# A minibinder against a MoaD/ThiS family protein, mutation by mutation

## The starting design

The starting design was an 86-residue minibinder directed at a MoaD/ThiS family protein from Candidatus Verstraetearchaeota. All structures and binding effects described here were predicted by computation, not measured.

Target sequence: MGKVTVKFYQDIRDAAGVPSVEIEIEGPTPLTFFLENLAGRFERLKPLLGSLQTERAAAIVLVNGRAPIPISSAVLVGGEEISILPMVEGG

Starting binder sequence: GKKYKVVPIANEDPSDPEISLELAELLERSLNRVTSTYSDIVFVFRVGGNIFYGIFDLEKIKSSADVIFRDLNNREYNFKITLIDQ

Computed backbone of the complex, before any changes:
Amino acid sequence: MGKVTVKFYQDIRDAAGVPSVEIEIEGPTPLTFFLENLAGRFERLKPLLGSLQTERAAAIVLVNGRAPIPISSAVLVGGEEISILPMVEGG
Amino acid sequence: GKKYKVVPIANEDPSDPEISLELAELLERSLNRVTSTYSDIVFVFRVGGNIFYGIFDLEKIKSSADVIFRDLNNREYNFKITLIDQ
Repeated sequence: MGKVTVKFYQDIRDAAGVPSVEIEIEGPTPLTFFLENLAGRFERLKPLLGSLQTERAAAIVLVNGRAPIPISSAVLVGGEEISILPMVEGG
Repeated sequence: GKKYKVVPIANEDPSDPEISLELAELLERSLNRVTSTYSDIVFVFRVGGNIFYGIFDLEKIKSSADVIFRDLNNREYNFKITLIDQ
């Protein structure tokens, strides 16, 4: 059993209603499955998280500060920090 | 309000100097537009068809700090941020 910390940033934080949450997992959990459950828990995040594996993703997900390559390859075992960043074009 | 200067830093891995310069300019402009004192601020930039991201704690920049931007392949681009006006 392990804890995963999820940090929400800027517009994602506004949609989540909290700056962070800790979620317990019972064993190795694919990141994509974890994110689906997260979207089930935070209804306002569903539109932001529903496009993560598309070219029109509204958010970027980091595991321990780094982008998983690809997102479908990441498996959480407990102790990770997930950061969910809004996709904002610069310049 | 606070003003910042951003310059690229050489690192072990060769970086594209045009991308590093463009990122520095974008980051500098973005930092100087921030009107809040958020302790964790996120910038995501699209440059040359690539996405670059960085997370910053502006409260920890007392005089200067080294920061890292990464592309989605986790290639690192290093910058020094200096607080030049308060």

The binder met the target mainly through its β-strands. On its second strand, Asp40 lay against target Tyr9, while Val42 touched target Tyr9 and Leu85 and made a backbone hydrogen bond to target Gln10. Further along, Val44 met target Ile60, Phe45 met target Gly90, and Arg46 formed a salt bridge with target Glu89.

On the binder's third strand, Ile51 rested on target Met87, Tyr53 on target Leu62, Ala67 and Leu85, and Ile55 on target Tyr9 and Leu85. Binder Tyr53 and Asn74 both hydrogen-bonded to the backbone of target Ala67. Nearby, target Arg66 paired with binder Glu76 but also lay close to the like charge of binder Arg70.

Each candidate carried one mutation and was compared with the parent, meaning the best design up to that point.

## Asp40Glu

Asp40Glu, on the binder's second strand, left the modelled chance of binding about the same. Aspartate had simply rested against target Tyr9. Glutamate, one methylene longer, kept that contact and added a hydrogen bond to Tyr9 and a salt bridge to target Lys7. Such polar pairs must compete with water, which may explain why they brought no clear benefit. The parent was kept.

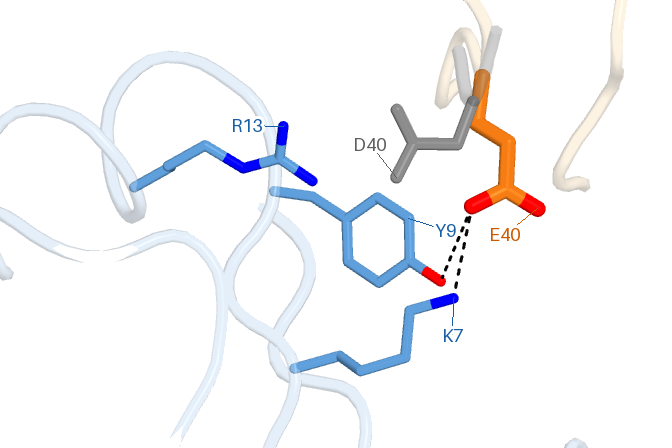
Asp40Glu beside target Lys7, Tyr9 and Arg13, with the old side chain gray, the new one orange and target residues blue. Only one of the repeated predictions is pictured each time, with dashes for its possible hydrogen bonds; the text counts only contacts that most of the models share.

## Glu59Asp

With Glu59Asp, in a binder loop, the candidate was about as likely to bind as the parent, by the model. Neither acid had a consistent partner on the target, and the charge was conserved. Elsewhere, binder Tyr38 came against target Arg13, but the mutation was not adopted.

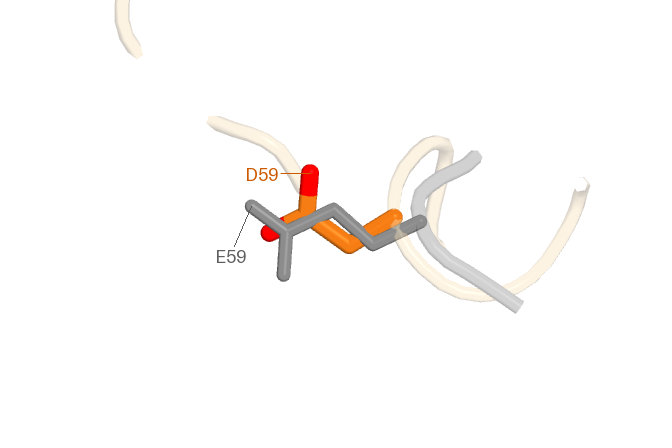
Glu59Asp, with no target residue near enough to draw.

## Ile41Val

Ile41Val made little difference to the predicted likelihood of binding. Although position 41 lay on the binder's second strand, between two contacting residues, neither side chain engaged the target reliably. Both are β-branched and suit a strand, so the lost methyl probably mattered little. Isoleucine stayed.

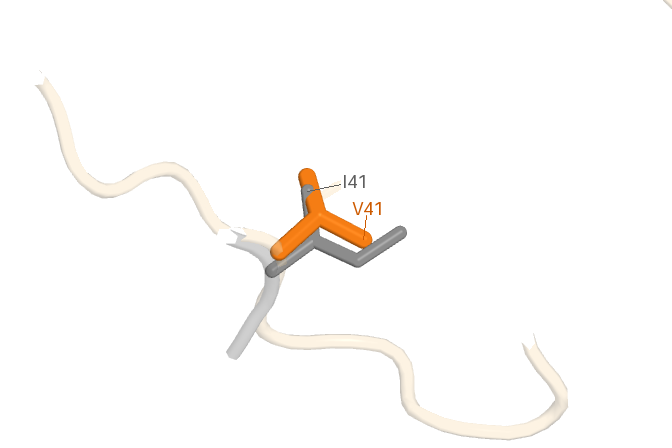
Ile41Val, shown without target residues because none lies close enough.

## Arg46Gln

The model rated Arg46Gln, further along the same strand, about level with the parent. Arginine had lain against target Glu89 and formed a salt bridge with it, whereas the shorter, neutral glutamine held no lasting contact. The ion pair apparently contributed little on balance, and the parent was unchanged.

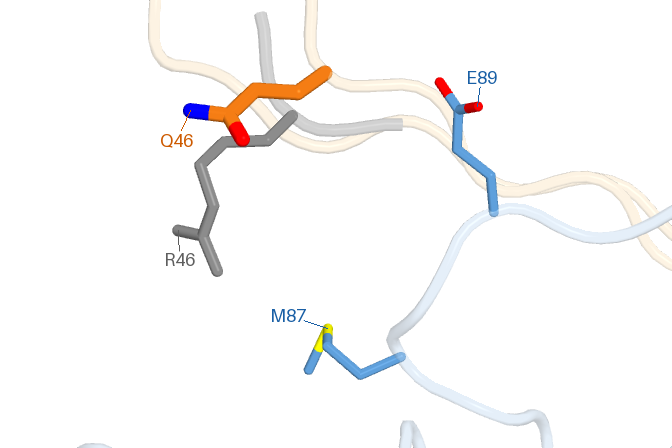
Arg46Gln near target Met87 and Glu89.

## Arg46Met

Arg46Met was likewise no more or less likely to bind, by the model. The flexible, nonpolar methionine gave up the salt bridge to target Glu89 and found no replacement, while binder Tyr38 again met target Arg13. With both polar and nonpolar substitutes tolerated, the charge here seemed dispensable. Arginine was nonetheless retained, since neither improved on it.

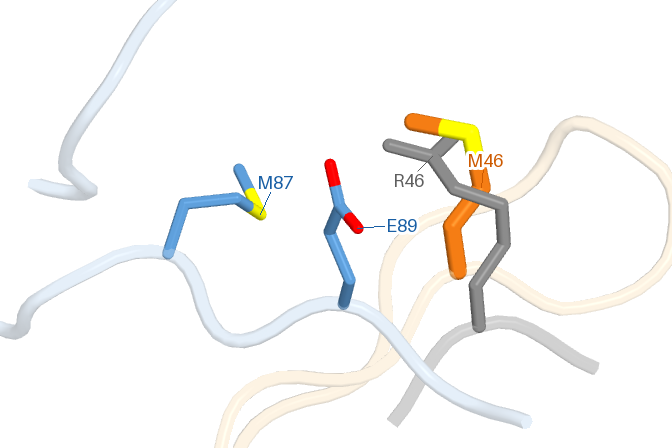
Arg46Met alongside target Met87 and Glu89.

## Val42Gly

Val42Gly, on the binder's second strand, made the candidate more likely to bind, by the model. Glycine gave up valine's contacts with target Tyr9 and Leu85 but kept the backbone hydrogen bond to target Gln10. Other binder residues gained contacts: Leu26 with target Gly90, Tyr38 with target Arg13, and Val44 with target Leu85, which binder Tyr53 no longer reached.

Glycine is usually costly in a strand because of its flexibility. Here, removing the side chain may have let the binder settle more comfortably against the target. This candidate became the parent.

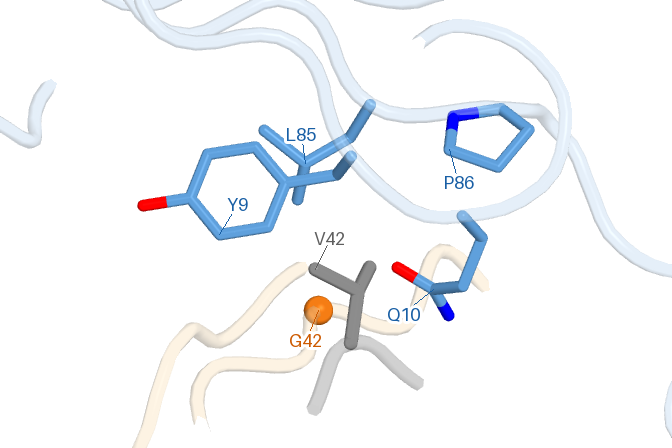
Val42Gly among target Tyr9, Gln10, Leu85 and Pro86.

## Tyr38Phe

Tyr38Phe, in the loop before the binder's second strand, was far less likely to bind, by the model. Tyrosine had lain against target Arg13, but the phenylalanine candidate could not be placed on the target with confidence. The two residues differ only by a hydroxyl, suggesting that its polarity mattered beside the charged arginine. No hydrogen bond from it had been identified, however, so the contacts did not explain so large a loss. Tyrosine was kept.

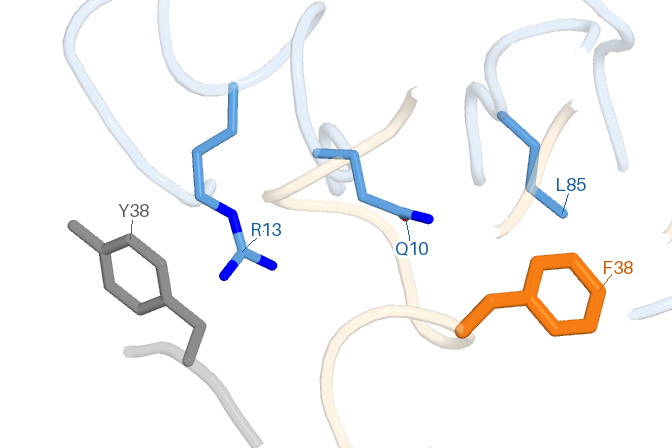
Tyr38Phe laid onto the parent's pose, with target Gln10, Arg13 and Leu85.

## Phe45Tyr

For Phe45Tyr, on the binder's second strand, the predicted chance of binding hardly moved. In the parent, phenylalanine only grazed target Val88, whereas the more polar tyrosine rested against target Glu89. Meanwhile, binder Leu26 lost touch with target Gly90, and binder Val44 lost a backbone hydrogen bond to target Val88. The gain and losses may have cancelled, and the mutation was set aside.

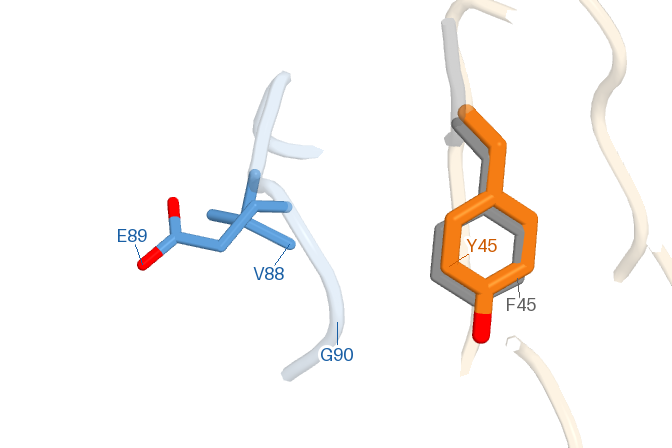
Phe45Tyr next to target Val88, Glu89 and Gly90.

## Gly42Leu

Gly42Leu left the binder much less likely to bind, by the model. Glycine had held the second strand's backbone hydrogen bond to target Gln10, but with leucine no reliable arrangement emerged. A hydrophobic side chain might seem suited to target Tyr9 and Leu85, yet leucine reaches further than the original valine and probably could not fit. Glycine remained.

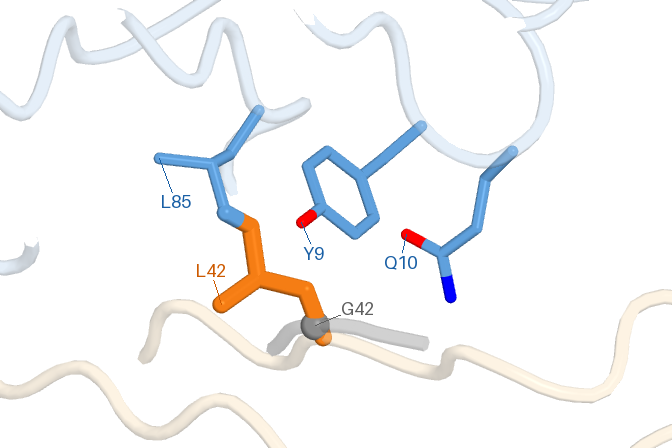
Gly42Leu with target Tyr9, Gln10 and Leu85.

## Gly42Ser

Gly42Ser, at the same strand position, roughly matched the parent in modelled likelihood of binding. Serine touched target Tyr9 and Leu85, though glycine's backbone hydrogen bond to target Gln10 was no longer seen. Binder Ile41 met Gln10 instead, and binder Tyr53 exchanged target Arg66 for Ile60. There appeared to be room for a small side chain, but no advantage in one, so the parent stood.

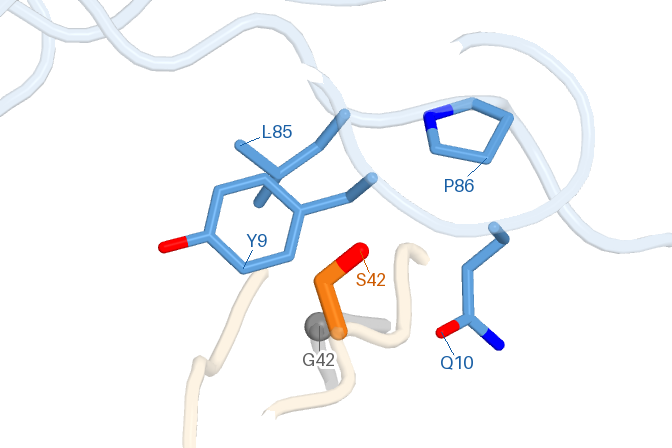
Gly42Ser surrounded by target Tyr9, Gln10, Leu85 and Pro86.

## Ile55Val

Shortening a side chain on the binder's third strand, Ile55Val made binding far less likely, by the model. Isoleucine had spanned a hydrophobic patch formed by target Tyr9, Leu62 and Leu85. The valine candidate had no dependable placement, so its contacts could not be read. One carbon shorter, valine plausibly left that patch underfilled. The mutation was dropped.

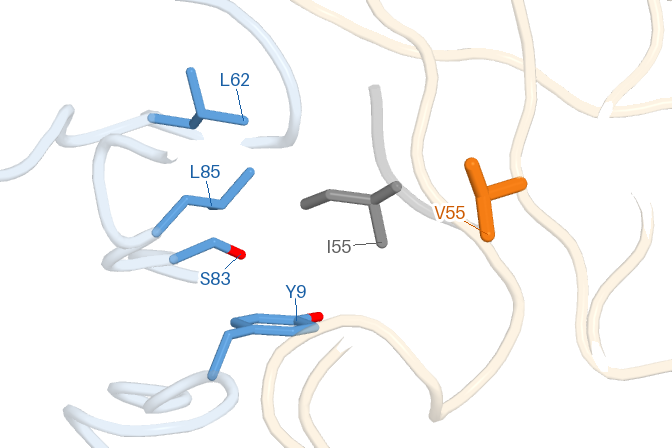
Ile55Val superimposed on the parent's pose, near target Tyr9, Leu62, Ser83 and Leu85.

## Gly42Glu

With Gly42Glu, back on the second strand, the predicted chance of binding fell sharply. The parent's backbone hydrogen bond to target Gln10 gave way to an uncertain binding arrangement. Glutamate would bring both length and charge into the largely nonpolar space by target Tyr9 and Leu85. Since uncharged leucine had also fared badly, size was the simplest shared explanation. The parent kept its glycine.

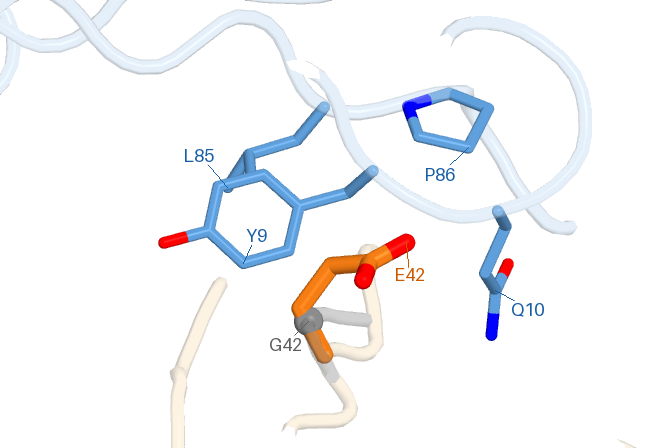
Gly42Glu in the vicinity of target Tyr9, Gln10, Leu85 and Pro86.

## Arg29Ala

Arg29Ala, in the binder's first helix, left it about equally likely to bind, by the model. Arginine had only brushed target Gly91, and the helix-friendly alanine made no regular contact, so there was probably little to lose. Binder Ile41 picked up target Gln10 and binder Phe43 picked up target Val88, without evident benefit. The mutation was not carried forward.

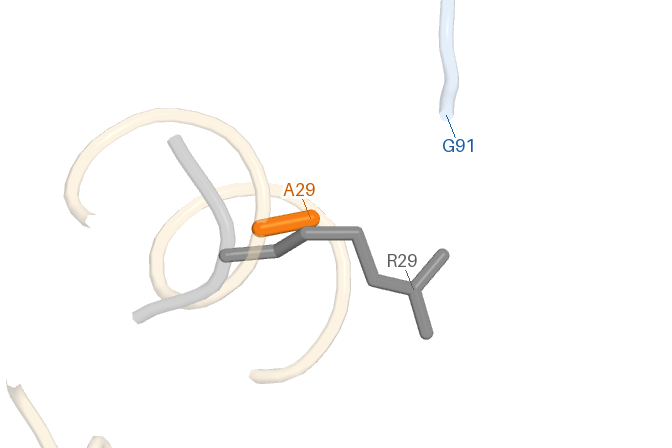
Arg29Ala near target Gly91.

## Leu72Phe

By the model, Leu72Phe, in a binder loop, was much less likely to bind. Leucine had nestled against target Ile69, whereas the phenylalanine candidate's position on the target was unresolved. Both residues are hydrophobic, which pointed to shape: a broad, rigid ring may not have fitted where leucine did, or may have disturbed the loop. Leucine stayed.

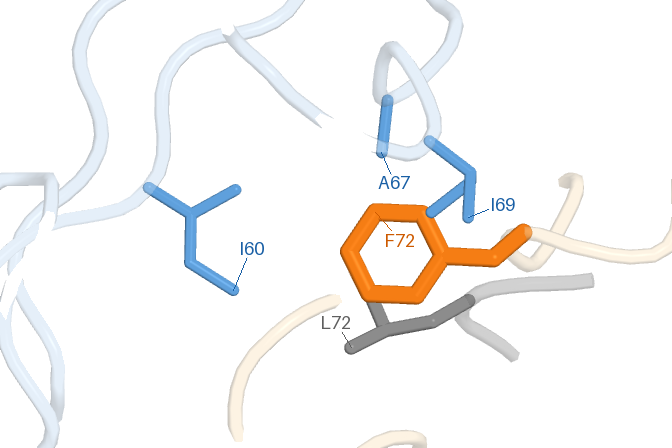
Leu72Phe overlaid on the parent's pose, with target Ile60, Ala67 and Ile69.

## Phe43Ile

Phe43Ile had no clear effect on the modelled chance of binding. On the binder's second strand, phenylalanine had made only glancing contact with target Gln10 and Leu85, and isoleucine merely skimmed Leu85. Another hydrophobic, strand-favoring residue seemed to serve equally well, and the parent was retained.

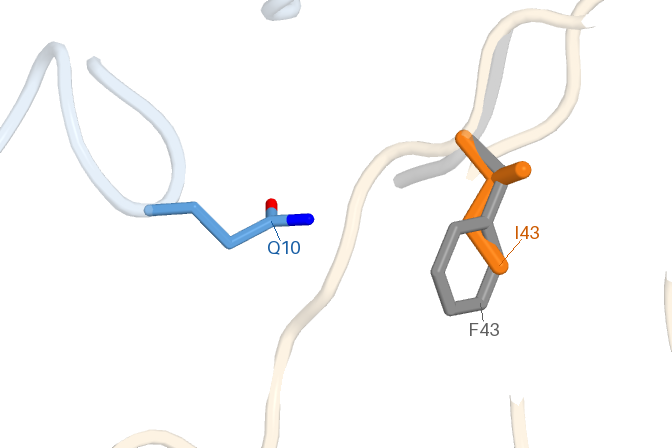
Phe43Ile beside target Gln10.

## Ile55Leu

The Ile55Leu candidate was about as likely to bind as its parent, by the model. From the third strand, leucine reached the same target Tyr9, Leu62 and Leu85 as isoleucine, and binder Arg46 gained a backbone hydrogen bond with target Gly90. Leucine has isoleucine's volume with different branching, so, taken with the valine result, this suggested that sufficient hydrophobic bulk mattered more than exact shape. Isoleucine was kept.

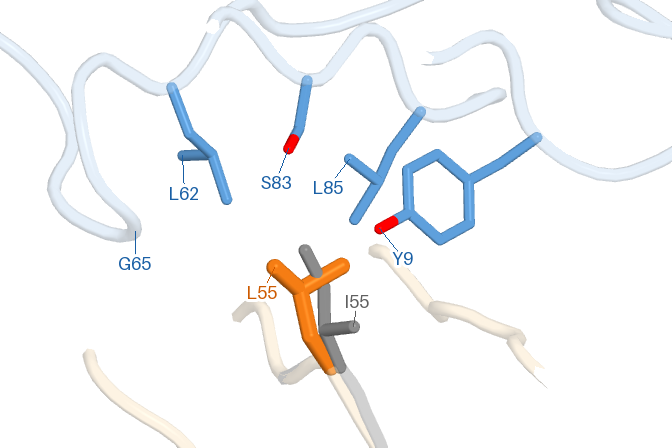
Ile55Leu facing target Tyr9, Leu62, Gly65, Ser83 and Leu85.

## Asn74Gly

Predicted binding was about as likely with Asn74Gly as without it. Asparagine, on the binder's fifth strand, had leaned against target Arg66, and glycine made no persistent contact. That meeting of polar side chains apparently carried little weight. The parent did not change.

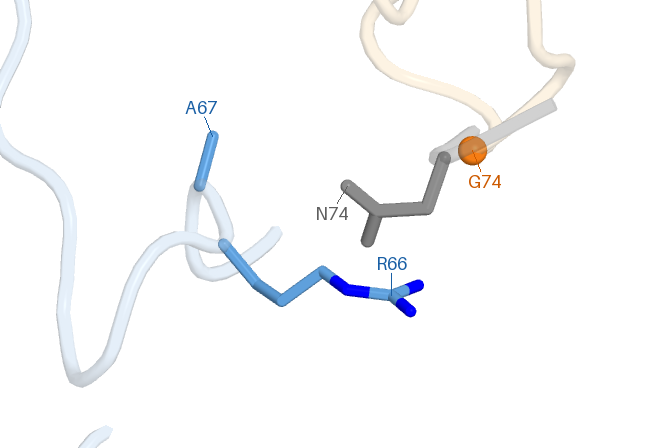
Asn74Gly close to target Arg66 and Ala67.

## Val44Ala

Val44Ala, on the binder's second strand, was far more likely to bind, by the model. Valine had touched target Ile60, Leu85 and Met87 and shared a backbone hydrogen bond with target Val88. Alanine lost only the Leu85 contact and added backbone hydrogen bonding to target Pro86. Binder Tyr38 also reached target Pro19, binder Phe43 met target Val88, and binder Arg46 hydrogen-bonded to the backbone of target Ala57.

Strands pair through their backbones, and a bulky side chain can hold them apart. Losing two methyl groups probably let this strand pair more fully with the target's, while the remaining methyl preserved nonpolar contact. This candidate became the parent.

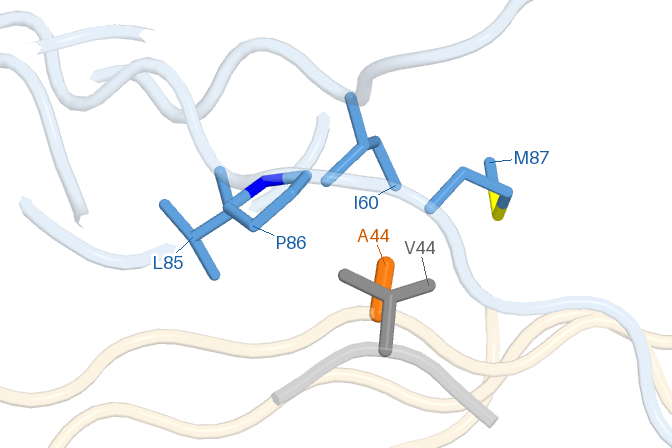
Val44Ala among target Ile60, Leu85, Pro86 and Met87.

## Asp40Glu with Gly42 and Ala44

Repeated on the new parent, Asp40Glu left the modelled likelihood of binding essentially unchanged. To aspartate's contact with target Tyr9, glutamate again added a hydrogen bond to Tyr9 and a salt bridge to target Lys7, now with a backbone hydrogen bond to target Arg13 as well. Binder Phe43 gained target Gln10 and Pro86, while binder Ile55 lost target Leu62. Extra polar contacts again brought no net gain, and aspartate stayed.

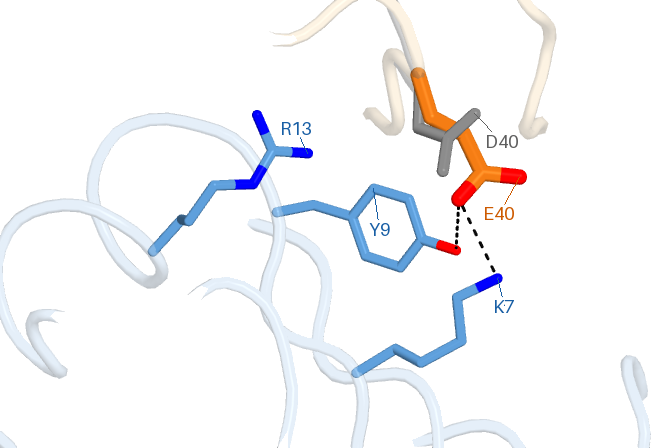
Asp40Glu in the new parent, with target Lys7, Tyr9 and Arg13.

## The final design

The best design combined Val42Gly and Val44Ala. By the model, it was far more likely to bind than the starting design, and its interface was predicted with confidence.

Final binder sequence: GKKYKVVPIANEDPSDPEISLELAELLERSLNRVTSTYSDIGFAFRVGGNIFYGIFDLEKIKSSADVIFRDLNNREYNFKITLIDQ

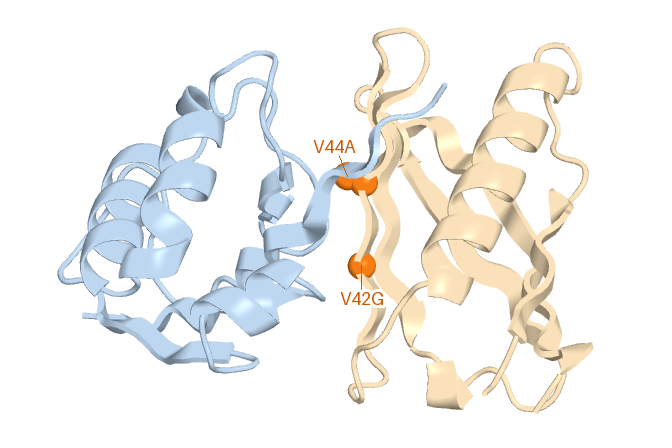
The final complex, with the target pale blue, the binder pale orange and the side chains that differ from the start as orange spheres.

## What the target wants from a binder

The predictions favored a binder strand lying close along target Pro86 to Gly90, held by backbone hydrogen bonds from binder positions 44 and 46. Small residues appeared to be the key: alanine at 44, against target Ile60 and Met87, and glycine or serine at 42, near target Tyr9, Gln10 and Leu85.

Around that strand, the model favored isoleucine or leucine at binder position 55 to cover target Tyr9, Leu62 and Leu85, leucine at 72 against target Ile69, and tyrosine at 38 against target Arg13 and Pro19. Binder Ile51 and Tyr53 covered more of the hydrophobic surface, though neither was mutated. The substitutions tried at binder positions 29, 40, 41, 43, 45, 46, 59 and 74 mattered little, even when they made or broke a salt bridge.

The changes to avoid, according to the predictions, were long side chains such as leucine or glutamate at 42, shortening 55 to valine, and phenylalanine at either 38 or 72.